Nanobody design against a CS domain-containing protein from Echinostomatoidea

Target sequence: MAQSKEATVPNYGILEPSSDTVILNLSIRGVKPAPKLTFFKNSSEAANGDILIDFKEKEFRFEFIGRNELANKRYRLRLCDLPGDLNTGRCKYKVIKDSVLIVLKKKDSSRAWLSDISSLDPVDDD

Starting nanobody sequence: QVQLQESGGGLVQPGGSLRLSCAASGLTSSILDMGWFRQAPGKEREFVAMIILVGDDTDYADSVKGRFTISRDNGKNTVYLQMDSLKPEDTAVYYCAAALELPDYRDDESEYDSWGQGTQVTVSS

Predicted starting complex, target first:
């Protein structure tokens, strides 16, 4: 049985909207947010894929495994050696149409990260 | 430290149109989400529309879907609500709201950090 489709690195943009926050805007064409029931809170699920994300002190790992119309899509992004420590409990992600937004919260807000993160190359996850 | 000012409200006949504007000032580069809520007399304030400023993703309450359109000015801190095919039940004070973090739920007022003072929309013949 084949394991899974070879994962590709998604295209992404980087924003630093405040001193403690960096957002990566991952282009995941065709992804849709899952419908929410009004009594649900904190739903970040995709309707047509599964998201695995792990935030660690100076790195994070993201994986998208498509379902249904995206069954042939698998994306992986891992960035290591971030410029400072993450406040991991405040990091999160959100699915919007055609994108996944990854929200990185800094533990130390005294240093801008935009240019440092722009220079990082994604790491293979062998 | 974000200030919001709504404009564009008024009196209009059923079937008419209005365009509301919300101008943001202050620490506007930190805004990630803007939305519109409304409150009719004697009712609780309810969600109308929102836009996530990263990627311009939008969402609407079912009661206004297809009739209202939220948009924003490129490179500016102004969000618009185009309201077409207005009905008497759209009569309300319309509030602009801004969030500095991405909301988990569109209709959770506690996730919005700044609010305008509101603009009255009245739909009456």
């Amino acid at each position: 049985m084949a394991q899974s489709k070879e994962a590709t690195v998604p295209n992404y943009g980087i924003l630093e909207p405040s001193s403690d926050t960096v957002i990566l805007n991952l282009s995941i064409r065709g992804v849709k947010p899952a419908p929410k029931l009004t009594f649900f809170k904190n739903s970040s699920e995709a309707a047509n894929g599964d998201i695995l994300i792990d935030f660690k002190e100076k790195e994070f790992r993201f994986e998208f495994i498509g379902r249904n119309e995206l069954a042939n899509k698998r994306y992986r992004l891992r960035l290591c050696d971030l410029p400072g420590d993450l406040n991991t409990g405040r990091c999160k992600y959100k699915v919007i149409k055609d994108s996944v937004l990854i929200v990185l919260k800094k533990k130390d807000s005294s240093r801008a990260w935009l240019s440092d993160i722009s220079s990082l190359d994604p790491v293979d996850d062998d | 430290q974000v200030q919001l000012q709504e404009s564009g409200g008024g009196l209009v006949q059923p079937g008419g149109s209005l365009r509301l504007s919300c101008a943001a000032s202050g620490l506007t580069s930190s805004i990630l989400d803007m939305g519109w809520f409304r409150q009719a007399p004697g009712k609780e304030r309810e969600f109308v529309a929102m836009i996530i400023l990263v990627g311009d993703d939008t969402d609407y309450a079912d009661s206004v879907k297809g009739r209202f359109t939220i948009s924003r000015d490129n490179g500016k801190n102004t969000v618009y609500l185009q309201m077409d095919s207005l009905k008497p039940e759209d009569t309300a004070v319309y509030y602009c709201a801004a969030a500095l973090e991405l909301p988990d739920y569109r209709d959770d007022e506690s996730e919005y950090d700044s609010w305008g003072q509101g603009t009255q929309v009245t739909v009456s013949s």

The site is built mainly from strands of the target, which supply the hydrophobic residues L15, I23, I96, L101 and V103 and the lysines K92, K94 and K105. Around them are loop residues such as P17, K36 and S43, and R90 in a helix. Numbering is sequential along each chain and follows no antibody scheme. All structures and binding effects described here come from a structure prediction model, not from laboratory tests.

The starting binder uses all three recognition loops. CDR1 lies by target P17 and I23, and CDR2 meets target L15, K94, I96 and L101. CDR3 hydrogen-bonds through its backbone to target K92 and K94, while its E101 forms salt bridges with target R90 and K105 and its D104 with target K92. Each candidate makes one replacement in the working design, the best binder so far, and is compared with it.

1. What happens with G55L, in CDR2? Predicted binding is stronger. Glycine has no side chain and makes no steady contact, whereas leucine rests against target L15 and L101, so the gain probably comes from covering this hydrophobic surface. Nearby contacts shift: binder V54 trades target L101 for P17, binder L32 leaves target I23, and binder I52 eases away from target K94. Binder D107 also gains a salt bridge with target K36. G55L enters the working design.

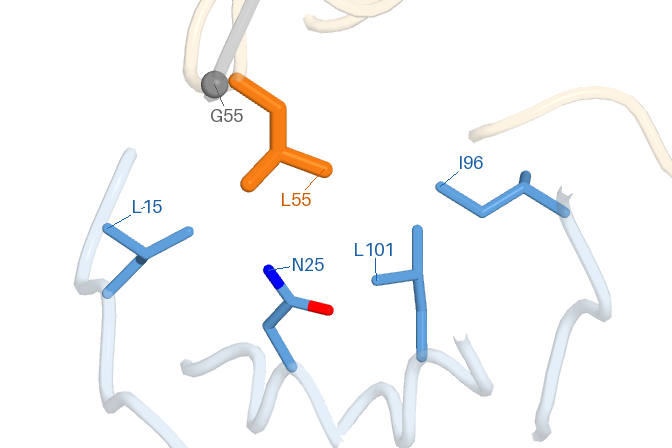
G55L near target L15, N25, I96 and L101, with the old binder laid onto the new pose, the old residue in gray, the new one in orange and target residues in blue. Dashes in these pictures mark polar contacts in a single prediction; the text counts only contacts that most of the models share.

2. How does S29M, in CDR1, fare? It is predicted to be very damaging. Serine and methionine both only graze target P17 and S18, so the longer, greasier side chain finds no new surface to cover. Binder D104 even gains a salt bridge with target K94, and the contacts do not explain the drop. S29 stays.

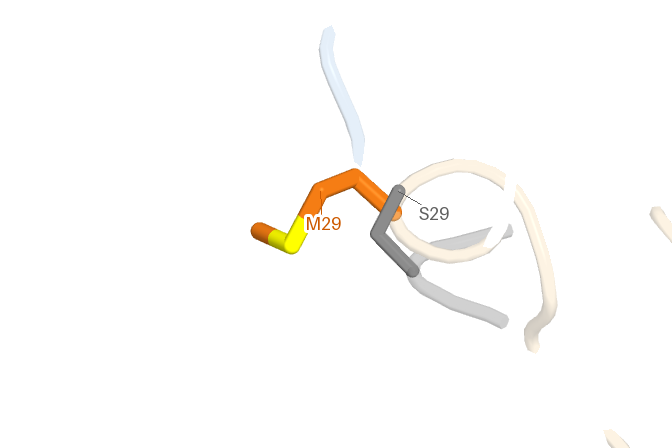
S29M in close-up, with no target residue near enough to be drawn.

3. What is the effect of L32F, also in CDR1? The candidate scores far below the working design. Leucine sits against the ring of target P17, but with phenylalanine the model cannot place the binder reliably, so there are no new contacts to interpret. A rigid aromatic ring may fit poorly in the space the leucine occupies. L32 is kept.

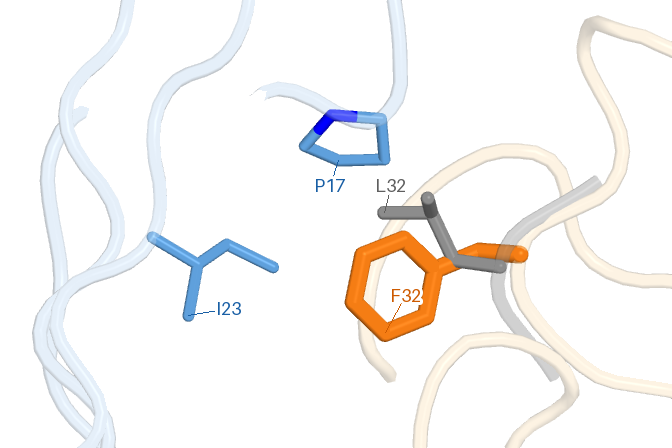
L32F with target P17 and I23.

4. What does L55W do in CDR2? It is predicted to destabilize the complex severely. The leucine covers target L15 and L101, while the tryptophan version yields no trustworthy binding arrangement. Both side chains are hydrophobic, which suggests that the size or flat shape of tryptophan is the difficulty. The working design retains L55.

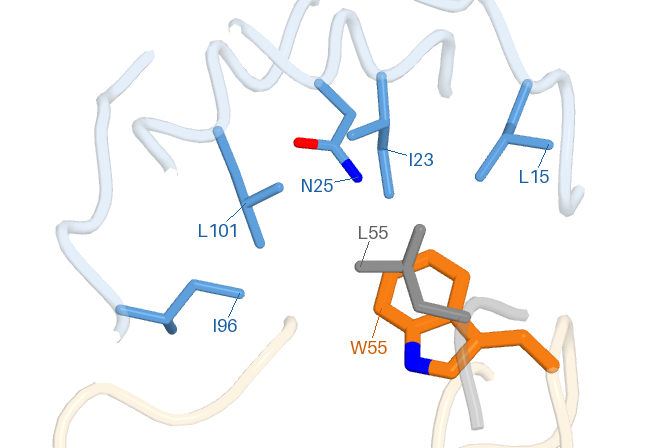
L55W with target L15, I23, N25, I96 and L101.

5. How does the complex respond to I52T, in CDR2? Predicted affinity decreases sharply. Isoleucine lies at the edge of contact with target K94, I96 and L101. The smaller, more polar threonine has no steady contact, and binder V54 loses target P17 as well. Despite its light touch, I52 may fill hydrophobic space or support the shape of CDR2. It remains in place.

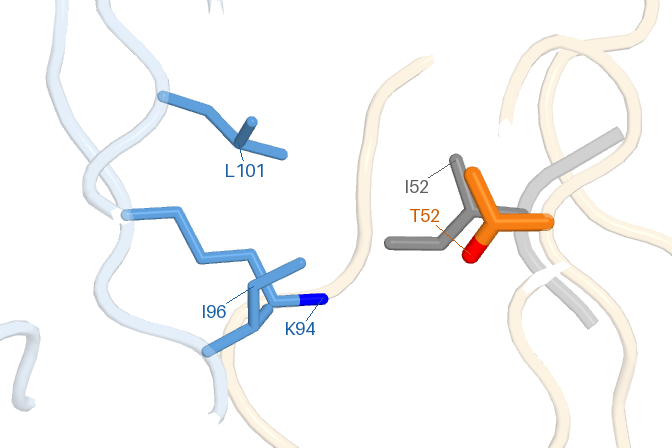
I52T with target K94, I96 and L101.

6. What comes of D108F, in CDR3? Predicted binding is weaker. The aspartate has no steady partner on the target, and phenylalanine reaches target T38. However, binder E101 loses its salt bridge with target K105. The new contact may not make up for that loss, or for removing a negative charge near a lysine-rich surface. D108 stays.

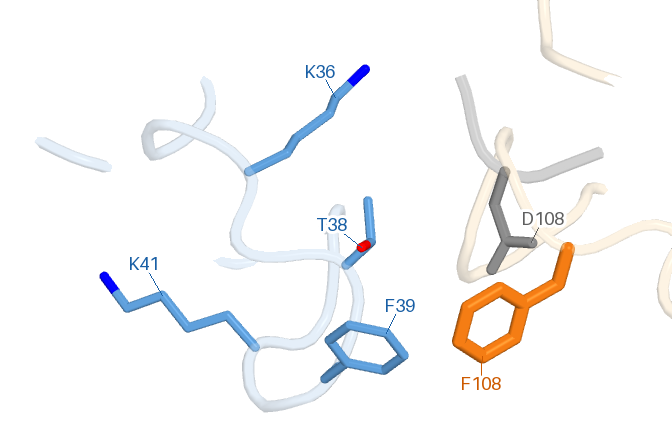
D108F with target K36, T38, F39 and K41.

7. Where does Y105L, in CDR3, leave the design? It scores far below the working design. The tyrosine lies against target K36, N42 and S43 and hydrogen-bonds to the backbone of S43. With leucine, the position of the binder becomes too uncertain to read. A purely hydrophobic side chain may be a poor match for this polar loop, though that is only an inference. Y105 is retained.

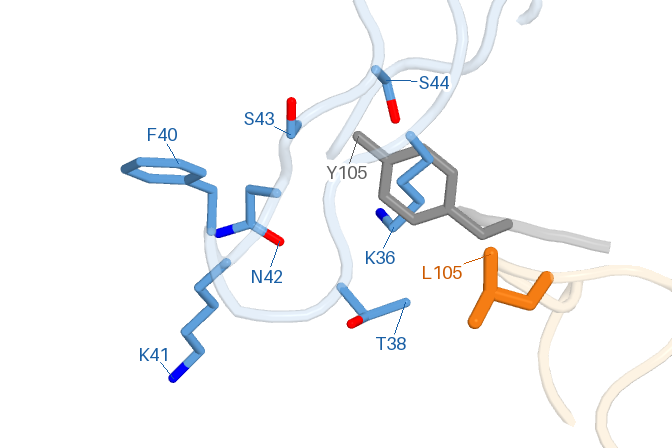
Y105L with target K36, T38 and the stretch from F40 to S44.

8. What follows from P103V, in CDR3? This replacement is predicted to be advantageous. Proline and valine make the same backbone hydrogen bond to target K94, and the changes appear elsewhere: binder L102 moves from target K94 to target V103, and binder D107 loses its salt bridge with target K36. Valine favors an extended backbone and lacks proline's ring constraint, so it may let CDR3 settle better along the target strand. P103V is carried forward.

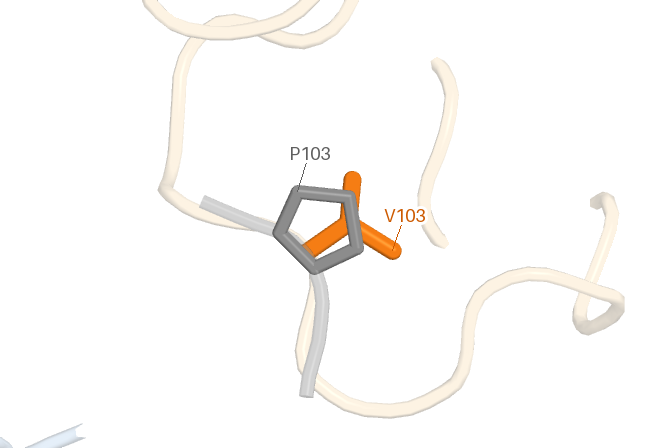
P103V in close-up, with no target residue near enough to be drawn.

9. What does L102I, in CDR3, bring? Predicted affinity increases. Both isomers nestle against target I23 and V103 and keep a backbone hydrogen bond to target K92, and the only added contact is between binder Y105 and target S43. The contacts therefore say little about the gain. Isoleucine branches close to the backbone, as valine does, and may likewise favor a strand-like shape here. The working design takes on L102I.

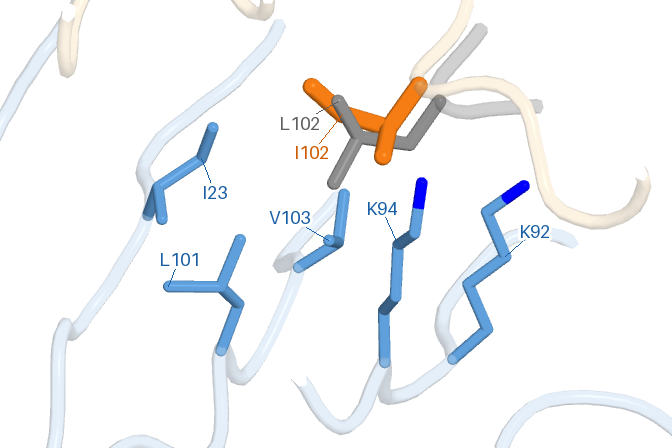
L102I with target I23, K92, K94, L101 and V103.

10. What is the result of A99S, near the start of CDR3? It is predicted to be tolerated, with essentially no change in binding. Neither alanine nor serine is in steady contact with the target, so the added hydroxyl seems to have little bearing on the interface. With nothing gained, A99 stays.

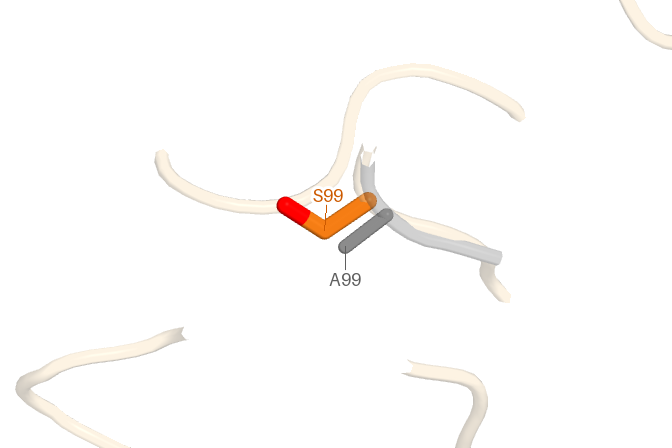
A99S in close-up, with no target residue near enough to be drawn.

11. How does D107P, in CDR3, turn out? Predicted binding is much weaker. The aspartate has no steady contact at this stage, and proline only brushes target K36, but the rest of the loop rearranges. Binder I102 gains target K94, binder Y105 swaps target K36 for I96, and the backbone of binder R106 hydrogen-bonds to target K36. Meanwhile binder D104 loses target K92, salt bridge included. Proline probably forces a less suitable loop shape, and it also removes a negative charge. D107 is kept.

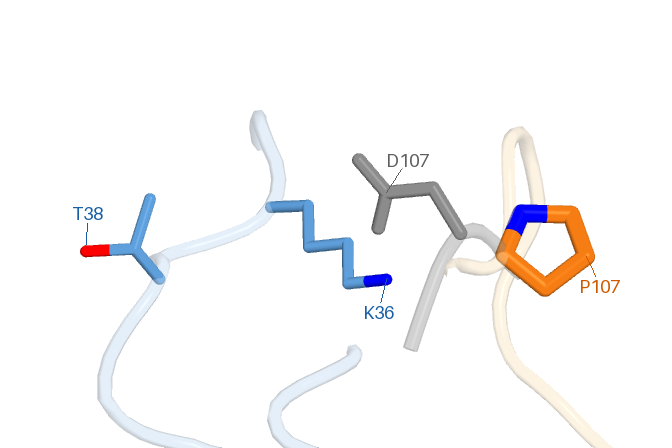
D107P with target K36 and T38.

12. What happens with I52S, in CDR2? It is predicted to destabilize the complex greatly. The isoleucine lightly touches target K94, I96 and L101, and with serine the model finds no dependable placement for the binder. Together with the threonine result, this suggests that the position needs hydrophobic bulk that small polar side chains cannot supply. I52 stays.

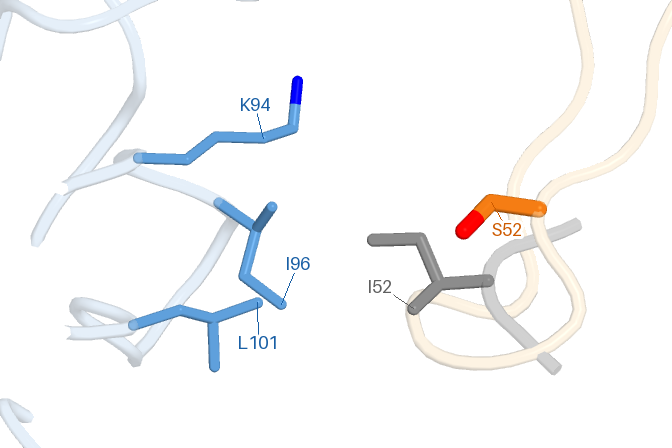
I52S with target K94, I96 and L101.

13. How does L55Y, in CDR2, compare? It scores below the working design. Tyrosine keeps the leucine's contacts with target L15 and L101 and adds target N25. Binder I52 and I102 gain target K94, and binder D104 forms a salt bridge with target K36. Against that, binder V54 leaves target P17, and binder Y105 loses both its packing and its hydrogen bond with target S43. A large aromatic group here may shift the whole binder, which would also fit the tryptophan result. L55 remains.

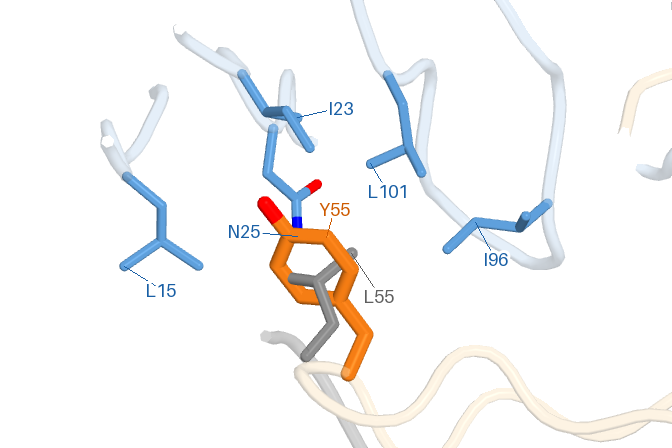
L55Y with target L15, I23, N25, I96 and L101.

14. What is the effect of D57Y, in CDR2? It is predicted to stabilize the complex. Aspartate and tyrosine both lie against target I96, so the partner is unchanged but the chemistry differs. An aromatic ring is probably a better cover for that hydrophobic side chain than a carboxylate, which is costly to shield from water. D57Y joins the working design.

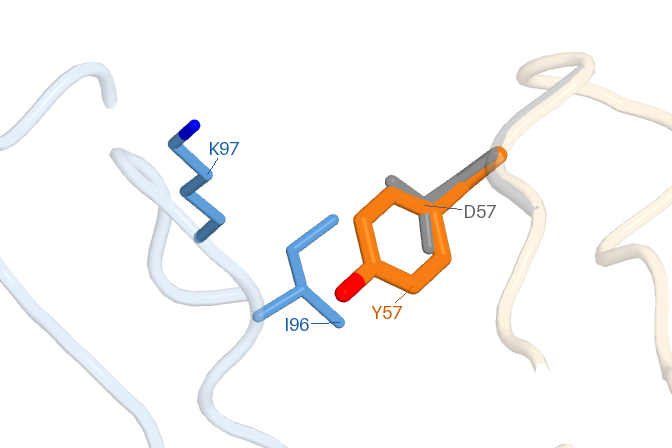
D57Y with target I96 and K97.

15. What does Y105S do in CDR3? Predicted affinity is about the same. By now the tyrosine's steady contact is with target S43 alone, and serine gives that up and only skims target K36. The ring thus seems dispensable in this design. The contrast with Y105L may reflect a preference for a polar group, but leucine was tried in an earlier working design, so the comparison is indirect. Y105 is retained.

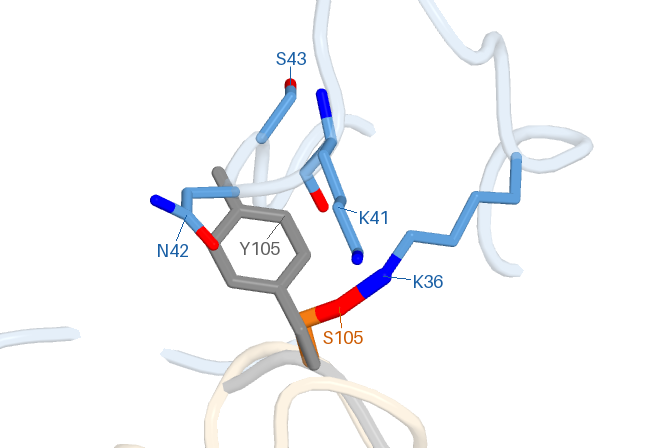
Y105S with target K36, K41, N42 and S43.

The best design overall is candidate 14, which combines G55L, D57Y, L102I and P103V. Its predicted binding is much stronger than that of the starting nanobody, and the model is confident about its interface.

Final nanobody sequence: QVQLQESGGGLVQPGGSLRLSCAASGLTSSILDMGWFRQAPGKEREFVAMIILVLDYTDYADSVKGRFTISRDNGKNTVYLQMDSLKPEDTAVYYCAAALEIVDYRDDESEYDSWGQGTQVTVSS

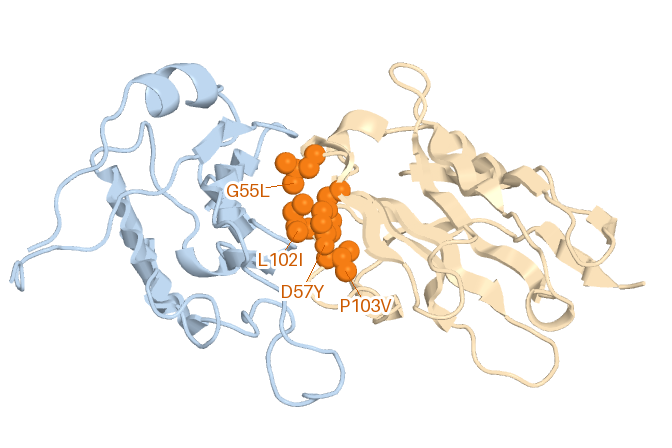
The whole final complex, with the target in pale blue, the binder in pale orange and the side chains that differ from the start as orange spheres.

What does this target want from a binder? The predictions favor well-fitted hydrophobic cover from CDR1 and CDR2. Binder L32 rests on target P17, V54 on target L15 and P17, L55 on target L15, N25 and L101, and Y57 on target I96. Leucine is preferred to the aromatic residues tried at binder positions 32 and 55, whereas tyrosine is preferred to aspartate at 57. Isoleucine is favored at binder position 52 even though its contacts are light.

In CDR3, the predictions favor isoleucine at 102 and valine at 103, with their backbone hydrogen-bonded to target K92 and K94 and the isoleucine against target I23 and V103. Acidic side chains meet the target's positive charges in the final model: binder E101 with target R90 and K105, D104 with target K92, and D107 with target K36. Binder position 105, beside the target's polar loop, accepts tyrosine or serine.

The predictions argue against methionine at binder position 29, phenylalanine at 32 or 108, small polar residues at 52, large aromatics at 55, leucine at 105 and proline at 107. They also caution against judging a replacement by its added contacts alone, since several candidates gain contacts while their predicted binding weakens.